# A helical minibinder and its variants against a ribonuclease P protein

The starting design was a 91-residue helical minibinder, modelled against the protein component of ribonuclease P from Paenibacillus. Its second helix supplied most of the interface, with the third helix alongside and the first making limited contact.

Target sequence: MQRKLRLRKREDFSRIYRNGKSFANNQFVVYWSRQHQADPFRLGVSASKKIGNAVVRNRMRRMVKEIVRQHTERMAGQLDFIVIVRKPAVGMKMKELEKSLLHVFKRAGLLKQSR

Starting design: HTYAERLRRGQKQKGKAQEAIAEAERLVKIAQEKFKGSKKLMARVNKFLQGTDMLEDFTDSLPPEEEKGFKEVLEMARDMVKKIEDHIKNN

A model of the two together, with the target as the first chain:
């Protein structure tokens, strides 16, 4: 994923966690806020120690980032969002994670309307 | 300040943040038991639970010398503790 599409500043994470909106399904929680400077968006991925060891957490982060990268043109613009991986996502295959992640994005209103 | 001094200050604030997160987790357990029969009230409790997981991960992701970052986590955790207490008290 390109560096410009990554949410990196501590203050931005803090702002989104304090003031952003959230939605969840069984596998993921998404926190998001509008950010006029995001072009088109900035993504953070969170995986707590509760979901597994460092190897598991790093793999889950990479899989989420790859799915978002593959769907970059479908994501809404001017968006800061954080994806939190929940334990039921661990061990799922890429195709299943993709379906679940798109589902939570659609329900949260983070996808562009298709034509 | 020296790197060793920044590390000591950061570790002190991390401990305070972890204590506040643990208090929030304790209150979530109380709220879960109290409101387990109400879908509406449990929805709020589940959002608190999601918040404690986020704060734990945020804490773990910070450099150990990052005192300011741990102070922000502590502030957020204490705010969450107050909100959970209010949810328990008012319902």
């Amino acid at each position: 994923m390109q560096r410009k599409l990554r949410l990196r500043k501590r203050e931005d994470f803090s702002r989104i966690y304090r003031n952003g909106k959230s939605f969840a399904n069984n596998q993921f929680v998404v926190y998001w806020s509008r950010q006029h400077q995001a072009d088109p968006f900035r993504l953070g991925v969170s995986a707590s120690k509760k979901i597994g060891n460092a190897v598991v957490r790093n793999r889950m982060r990479r899989m989420v980032k790859e799915i978002v990268r593959q769907h970059t043109e479908r994501m809404a613009g001017q968006l800061d969002f954080i994806v939190i991986v929940r334990k039921p996502a661990v061990g799922m295959k890429m195709k299943e994670l993709e379906k679940s992640l798109l589902h939570v994005f659609k329900r949260a209103g983070l996808l562009k309307q298709s034509r | 300040h020296t790197y060793a001094e920044r590390l000591r200050r950061g570790q002190k604030q991390k401990g305070k943040a972890q204590e506040a997160i643990a208090e929030a987790e304790r209150l979530v357990k109380i709220a879960q038991e109290k409101f387990k029969g109400s879908k509406k009230l449990m929805a709020r409790v589940n959002k608190f639970l999601q918040g404690t997981d986020m704060l734990e991960d945020f804490t773990d992701s910070l450099p150990p010398e990052e005192e300011k970052g741990f102070k922000e986590v502590l502030e957020m955790a204490r705010d969450m503790v107050k909100k959970i207490e209010d949810h328990i008290k008012n319902n």

On binder helix 2, Q50, M54 and F58 lay against a largely hydrophobic surface that included target F13, Y17, V29 and I84. Acidic binder residues met the basic side chains around it: E25, D53 and E56 paired with target K50, and D57 with target R61. From helix 3, binder E72 and E75 formed salt bridges with target R10 and R18, respectively, while binder M76 rested on target S14, Y17 and R18.

All structures were computed, and every statement about binding is a prediction drawn from the modelled interface rather than a measurement. Each mutant was made from, and compared with, the best design up to that point, called the parent.

## Helix 2 near target K50 and R86

The D53E mutant was evaluated and was predicted to bind more strongly than the parent. The aspartate had formed a salt bridge with target K50, whereas the glutamate paired with target R86. The extra methylene probably let the carboxylate reach an arginine of its own instead of sharing a lysine with other binder acids. D53E was carried forward.

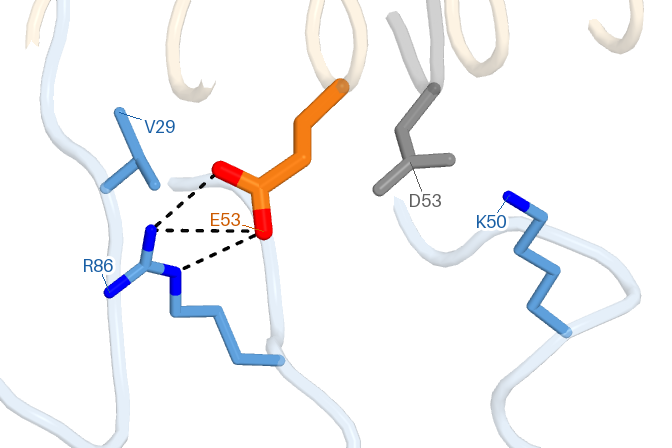
The D53E edit with target V29, K50 and R86, showing the old side chain in gray, the new one in orange and target residues in blue. In every panel, a dashed line is a polar contact in that particular model; some don't hold up in repeat predictions, and the text doesn't count them.

Predicted affinity following E53G turned out far lower. Glycine removed the side chain that had paired with target R86, and the mutant could not be placed reliably on the target. Because glycine also tends to destabilize helices, the edit may have cost both a charge pair and the rigidity of helix 2. E53 was retained.

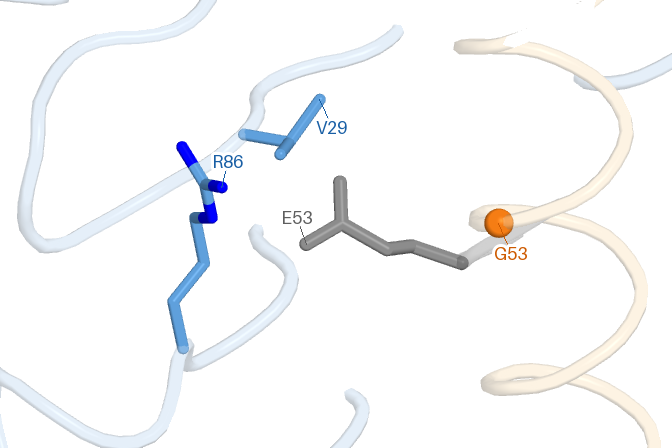
The E53G edit with target V29 and R86.

## The surface around target Y17 and Y31

With M76Y, computed binding went down. The methionine on helix 3 had packed against target R18. Tyrosine kept that contact and added a hydrogen bond to the arginine, but the salt bridge from binder E75 to target R18 disappeared. The new bond apparently did not repay the disturbance caused by the larger ring, and the edit was dropped.

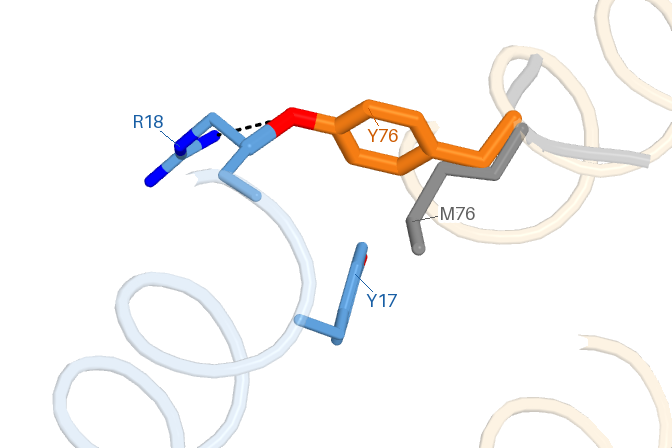
The M76Y edit with target Y17 and R18.

In the Q50Y mutant, interaction with the target was predicted to be strongly disfavoured. In the parent, the glutamine lay against target A24 and V29, hydrogen-bonded to target S22, and made a backbone hydrogen bond to target Y31. Tyrosine touched target A24, V29 and Y31 but made neither bond. Binder K47 exchanged its bond to target S22 for one to Y31, binder E53 lost target R86, and binder F58 left target R10. Although binder M54 and D57 gained some packing, the spread of changes suggested that the bulky ring had shifted helix 2. Q50 was kept.

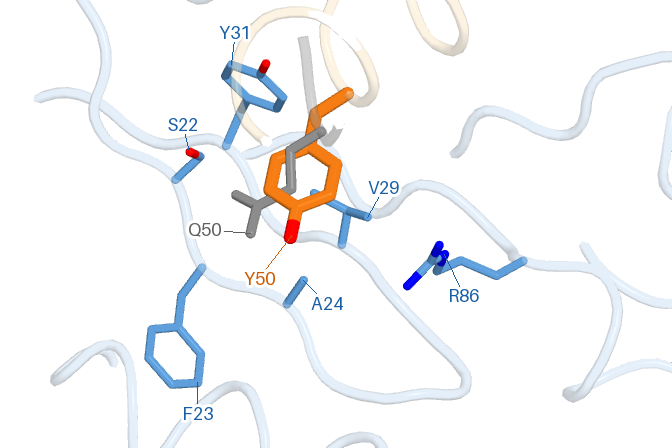
The Q50Y edit with target S22, F23, A24, V29, Y31 and R86.

The M54F edit greatly helped predicted binding. Methionine had contacted target Y17, Y31 and I84, and phenylalanine kept these partners while also reaching target F13 and I82. Nearby, the backbone of binder G51 gained a hydrogen bond to target Y31, binder L55 settled against target Y17, and binder F58 traded target Y17 for F13, although binder E66 lost its packing against target R10. A broad, rigid ring probably filled this aromatic and aliphatic patch more completely than a flexible methionine. The parent became D53E+M54F.

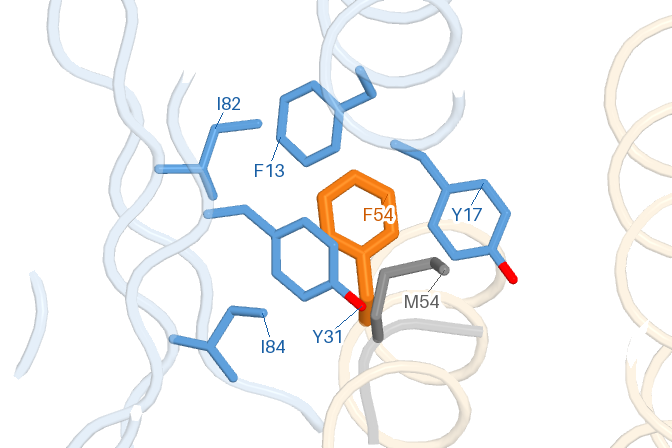
The M54F edit with target F13, Y17, Y31, I82 and I84.

For M76Y on this new parent, binding was expected to fall. Here the methionine touched target S14, Y17 and R18, whereas tyrosine gave up S14 and again hydrogen-bonded to R18. Binder E72 lost its salt bridge to target R18, and binder M80 came away from target Y17. In both backgrounds, the tyrosine's bond to the arginine thus coincided with the loss of a neighbouring salt bridge, which was plausibly a poor exchange. M76 stayed.

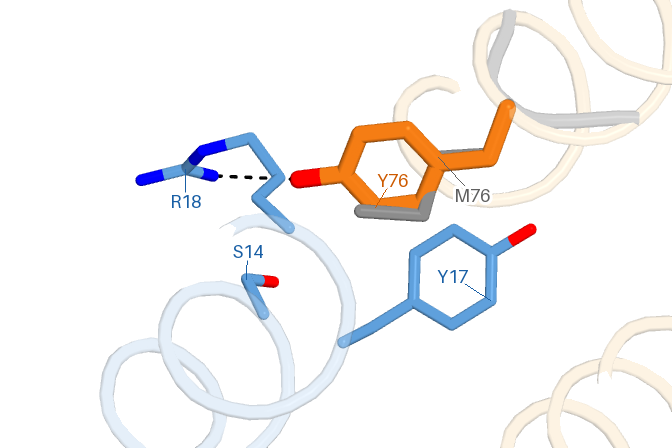
The M76Y edit with target S14, Y17 and R18.

On evaluation, the L55V mutant was predicted to bind much more weakly than the parent. Both side chains touched target Y17, so the direct contact did not explain the size of the effect. The losses appeared on helix 3, where binder E72 and M76 both parted from target R18. Valine is shorter, β-branched and less suited to a helix, and it may have altered how helices 2 and 3 sat together. Leucine was retained.

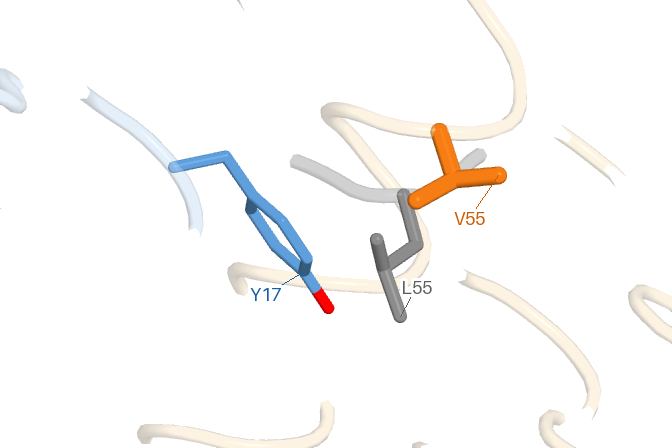
The L55V edit with target Y17.

## The polar border of the hydrophobic patch

Modelled affinity after K47G proved lower. The lysine had donated a hydrogen bond to the backbone of target S22, while glycine only grazed target Y31. The loss of this link to the target's strand, perhaps together with greater flexibility in helix 2, was the likely cause. The edit was not kept.

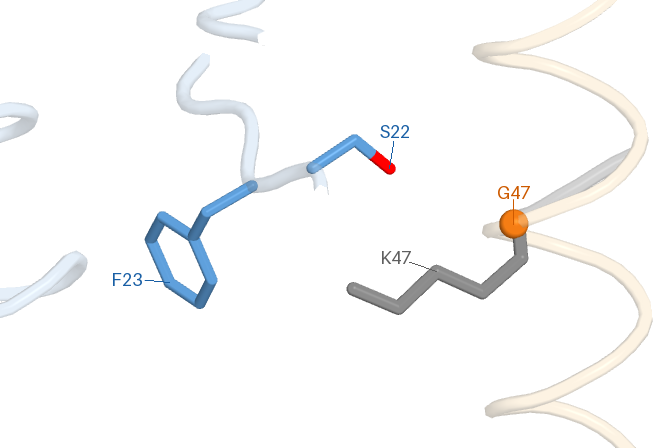
The K47G edit with target S22 and F23.

With D60E, predicted binding stayed about where it was. Both acids hydrogen-bonded to the backbone of target K49. The longer glutamate also lay against target S48 and K49, and a close approach between the like charges of binder K68 and target R10 disappeared. These seemingly helpful changes brought no clear advantage, suggesting that either acid served at this position. The parent kept D60.

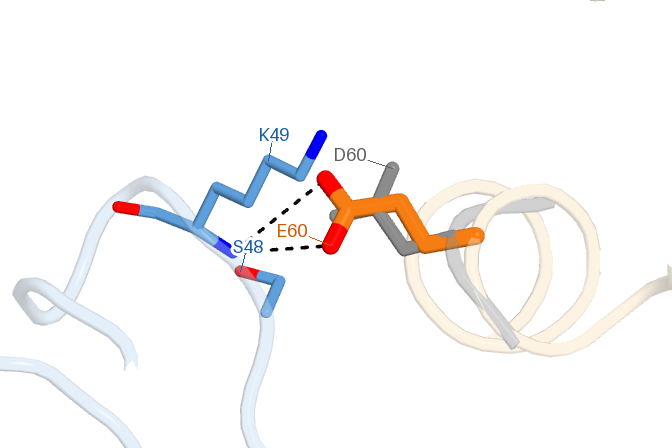
The D60E edit with target S48 and K49.

Under E72H, the modelled interaction was heavily disfavoured. The glutamate had bridged target R10 and R18 and hydrogen-bonded to target S14 between them. Histidine hydrogen-bonded to target S14 and R18, but the salt bridges were gone, as was the packing of binder M76 against target R18. A mostly neutral ring seemed unable to replace a negative charge between arginines, even with hydrogen bonds in place. E72 was retained.

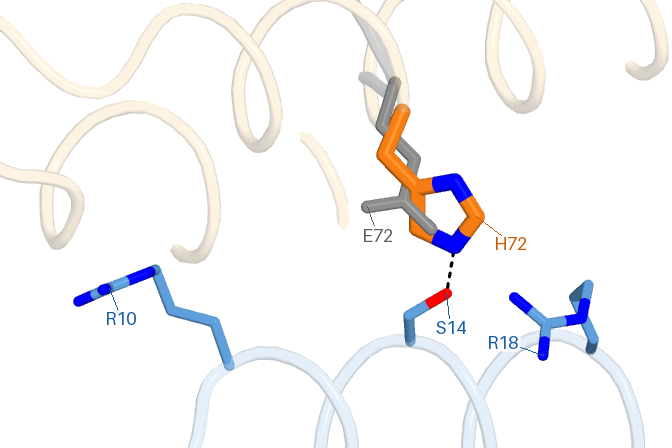
The E72H edit with target R10, S14 and R18.

## The target segment from S46 to K50

The D57A edit helped predicted binding. In the parent, the aspartate hydrogen-bonded to target S46 and S48, including the backbone of S48. Alanine gave up those bonds but still packed against both serines. Binder E56 and D60 gained contact with target S48, and binder K68 with target R10, while binder F58 lost contact with target S14. Stripping water from a carboxylate in this close space may have cost more than its hydrogen bonds returned, a penalty that a nonpolar side chain would avoid. The parent became D53E+M54F+D57A.

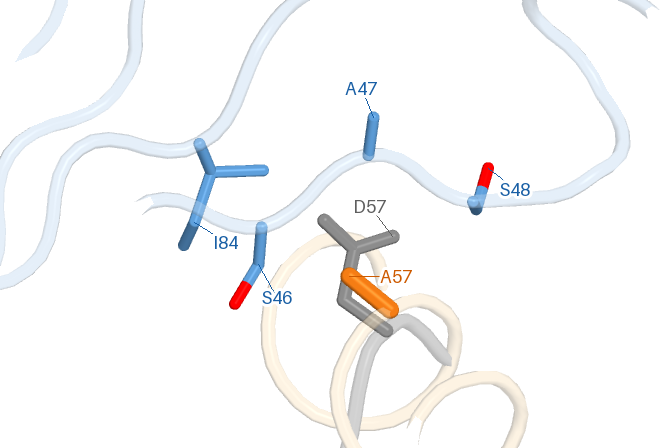
The D57A edit with target S46, A47, S48 and I84.

For E25W, binding was expected to hold roughly level. The glutamate on helix 1 had formed a salt bridge with target K50, which the tryptophan merely brushed. Binder Q50 gained packing against target F23, while binder K68 and M76 lost theirs against target R10 and S14, respectively. The salt bridge appeared dispensable, possibly because binder E56 also paired with target K50. The parent was unchanged.

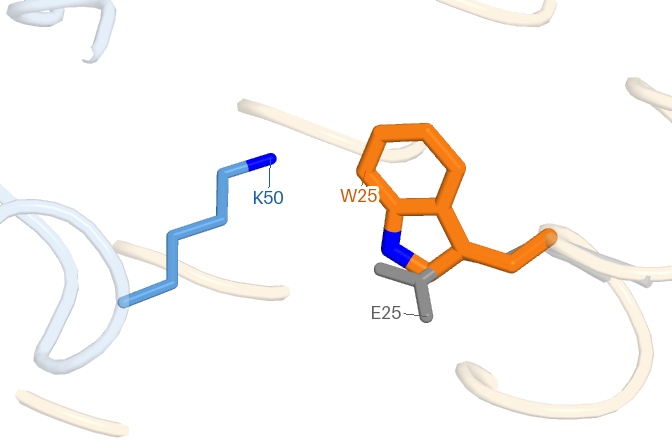
The E25W edit with target K50.

The K14Q mutant was evaluated and was computed to bind more weakly than the parent. Binder K14 had sat close to the like charge of target K49. Glutamine made no persistent contact with the target, and binder A57 no longer rested on target S48. Relieving a repulsion would ordinarily help, so the contacts explained this result poorly, though an indirect effect on the seating of helix 2 was possible. K14 was kept.

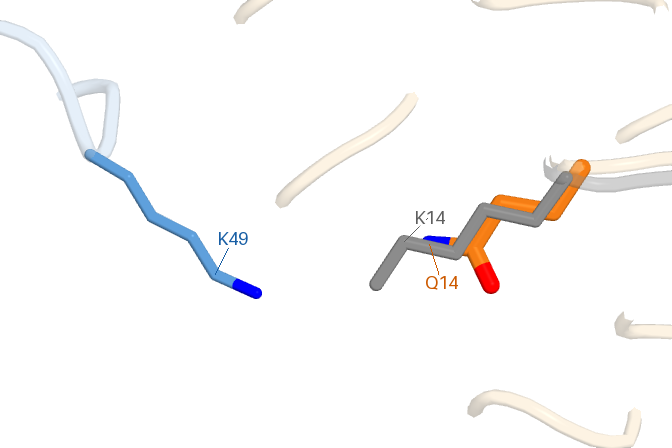
The K14Q edit with target K49.

Predicted affinity following A57V was essentially unchanged. Valine kept the contacts with target S46 and S48 and extended to target I84. Binder F58 regained target S14, but binder D60 and K68 lost their packing against target S48 and R10, respectively. The similar performance of alanine and valine suggested that the earlier gain owed more to removing the carboxylate than to minimizing size. A57 remained.

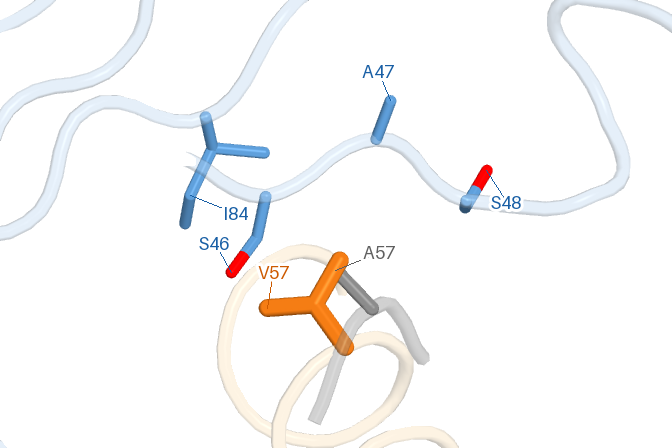
The A57V edit with target S46, A47, S48 and I84.

## Helix 2 opposite target I82, I84 and R86

With L49R, computed binding showed no clear change. The leucine had made only glancing contact with target R86, and the arginine placed a positive charge near it. A long, flexible side chain at the edge of an interface can often stay hydrated, which may have softened the repulsion. The edit was not adopted.

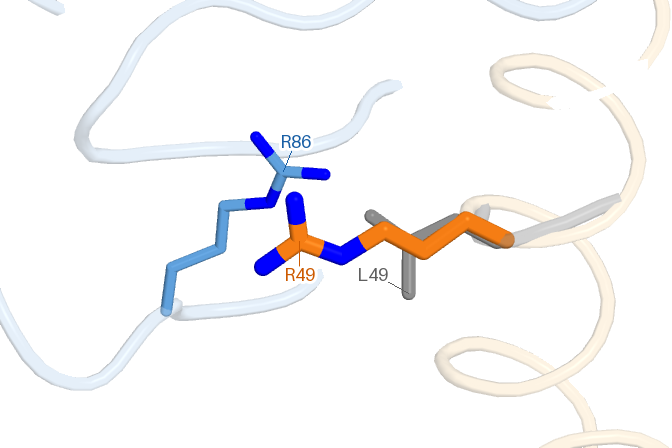
The L49R edit with target R86.

In the F54D mutant, interaction with the target was predicted to be severely disfavoured. The phenylalanine had been seated among target F13, Y17, Y31, I82 and I84, and with aspartate no dependable bound arrangement emerged. A short, charged side chain would presumably leave this patch unfilled and be costly to bury. The predicted order at this position, phenylalanine above methionine above aspartate, was consistent with a need for a large nonpolar surface. F54 was retained.

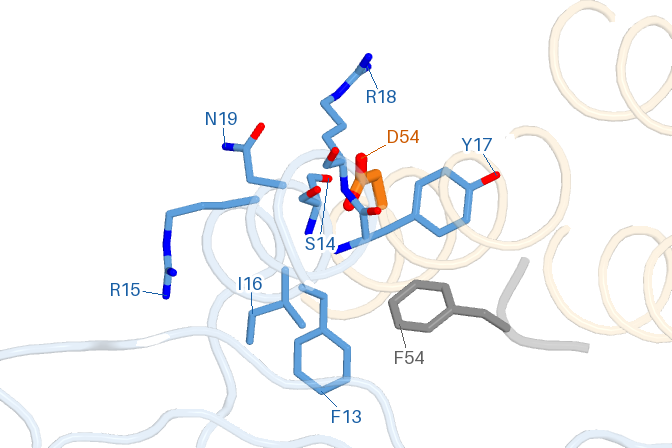
The F54D mutant laid onto the parent's pose, with target F13, S14, R15, I16, Y17, R18 and N19.

## The whole interface

The best design overall was D53E+M54F+D57A. It was predicted to bind far more strongly than the starting design, and its interface was modelled with confidence.

Final design: HTYAERLRRGQKQKGKAQEAIAEAERLVKIAQEKFKGSKKLMARVNKFLQGTEFLEAFTDSLPPEEEKGFKEVLEMARDMVKKIEDHIKNN

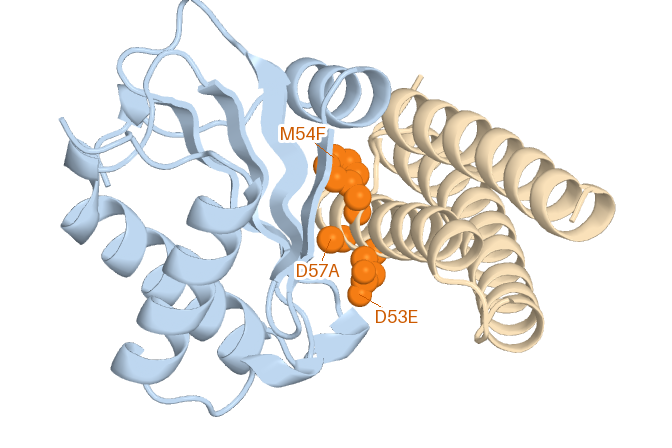
The final complex, with the target in pale blue, the binder in pale orange and the side chains that differ from the start as orange spheres.

The predictions favoured a binder built around a large aromatic residue at position 54, set into the patch formed by target F13, Y17, Y31, I82 and I84. Around it they preferred leucine to valine at binder position 55, and flexible Q50 and M76 to tyrosine. At binder position 57, facing target S46 and S48, a small nonpolar side chain was preferred to aspartate, with alanine and valine about equal.

At the basic border, the predictions favoured glutamate at binder position 53, reaching target R86, and at position 72, between target R10 and R18. They also favoured keeping binder K47, which bonded to the target backbone, and K14, whose role was unclear. Binder positions 25, 49 and 60 tolerated the single replacement tried at each. The changes to avoid, by these predictions, were a charge in the hydrophobic patch, loss of the charge at position 72, glycine at the polar contact positions of helix 2, and bulky rings that gained a contact at the expense of a neighbouring salt bridge.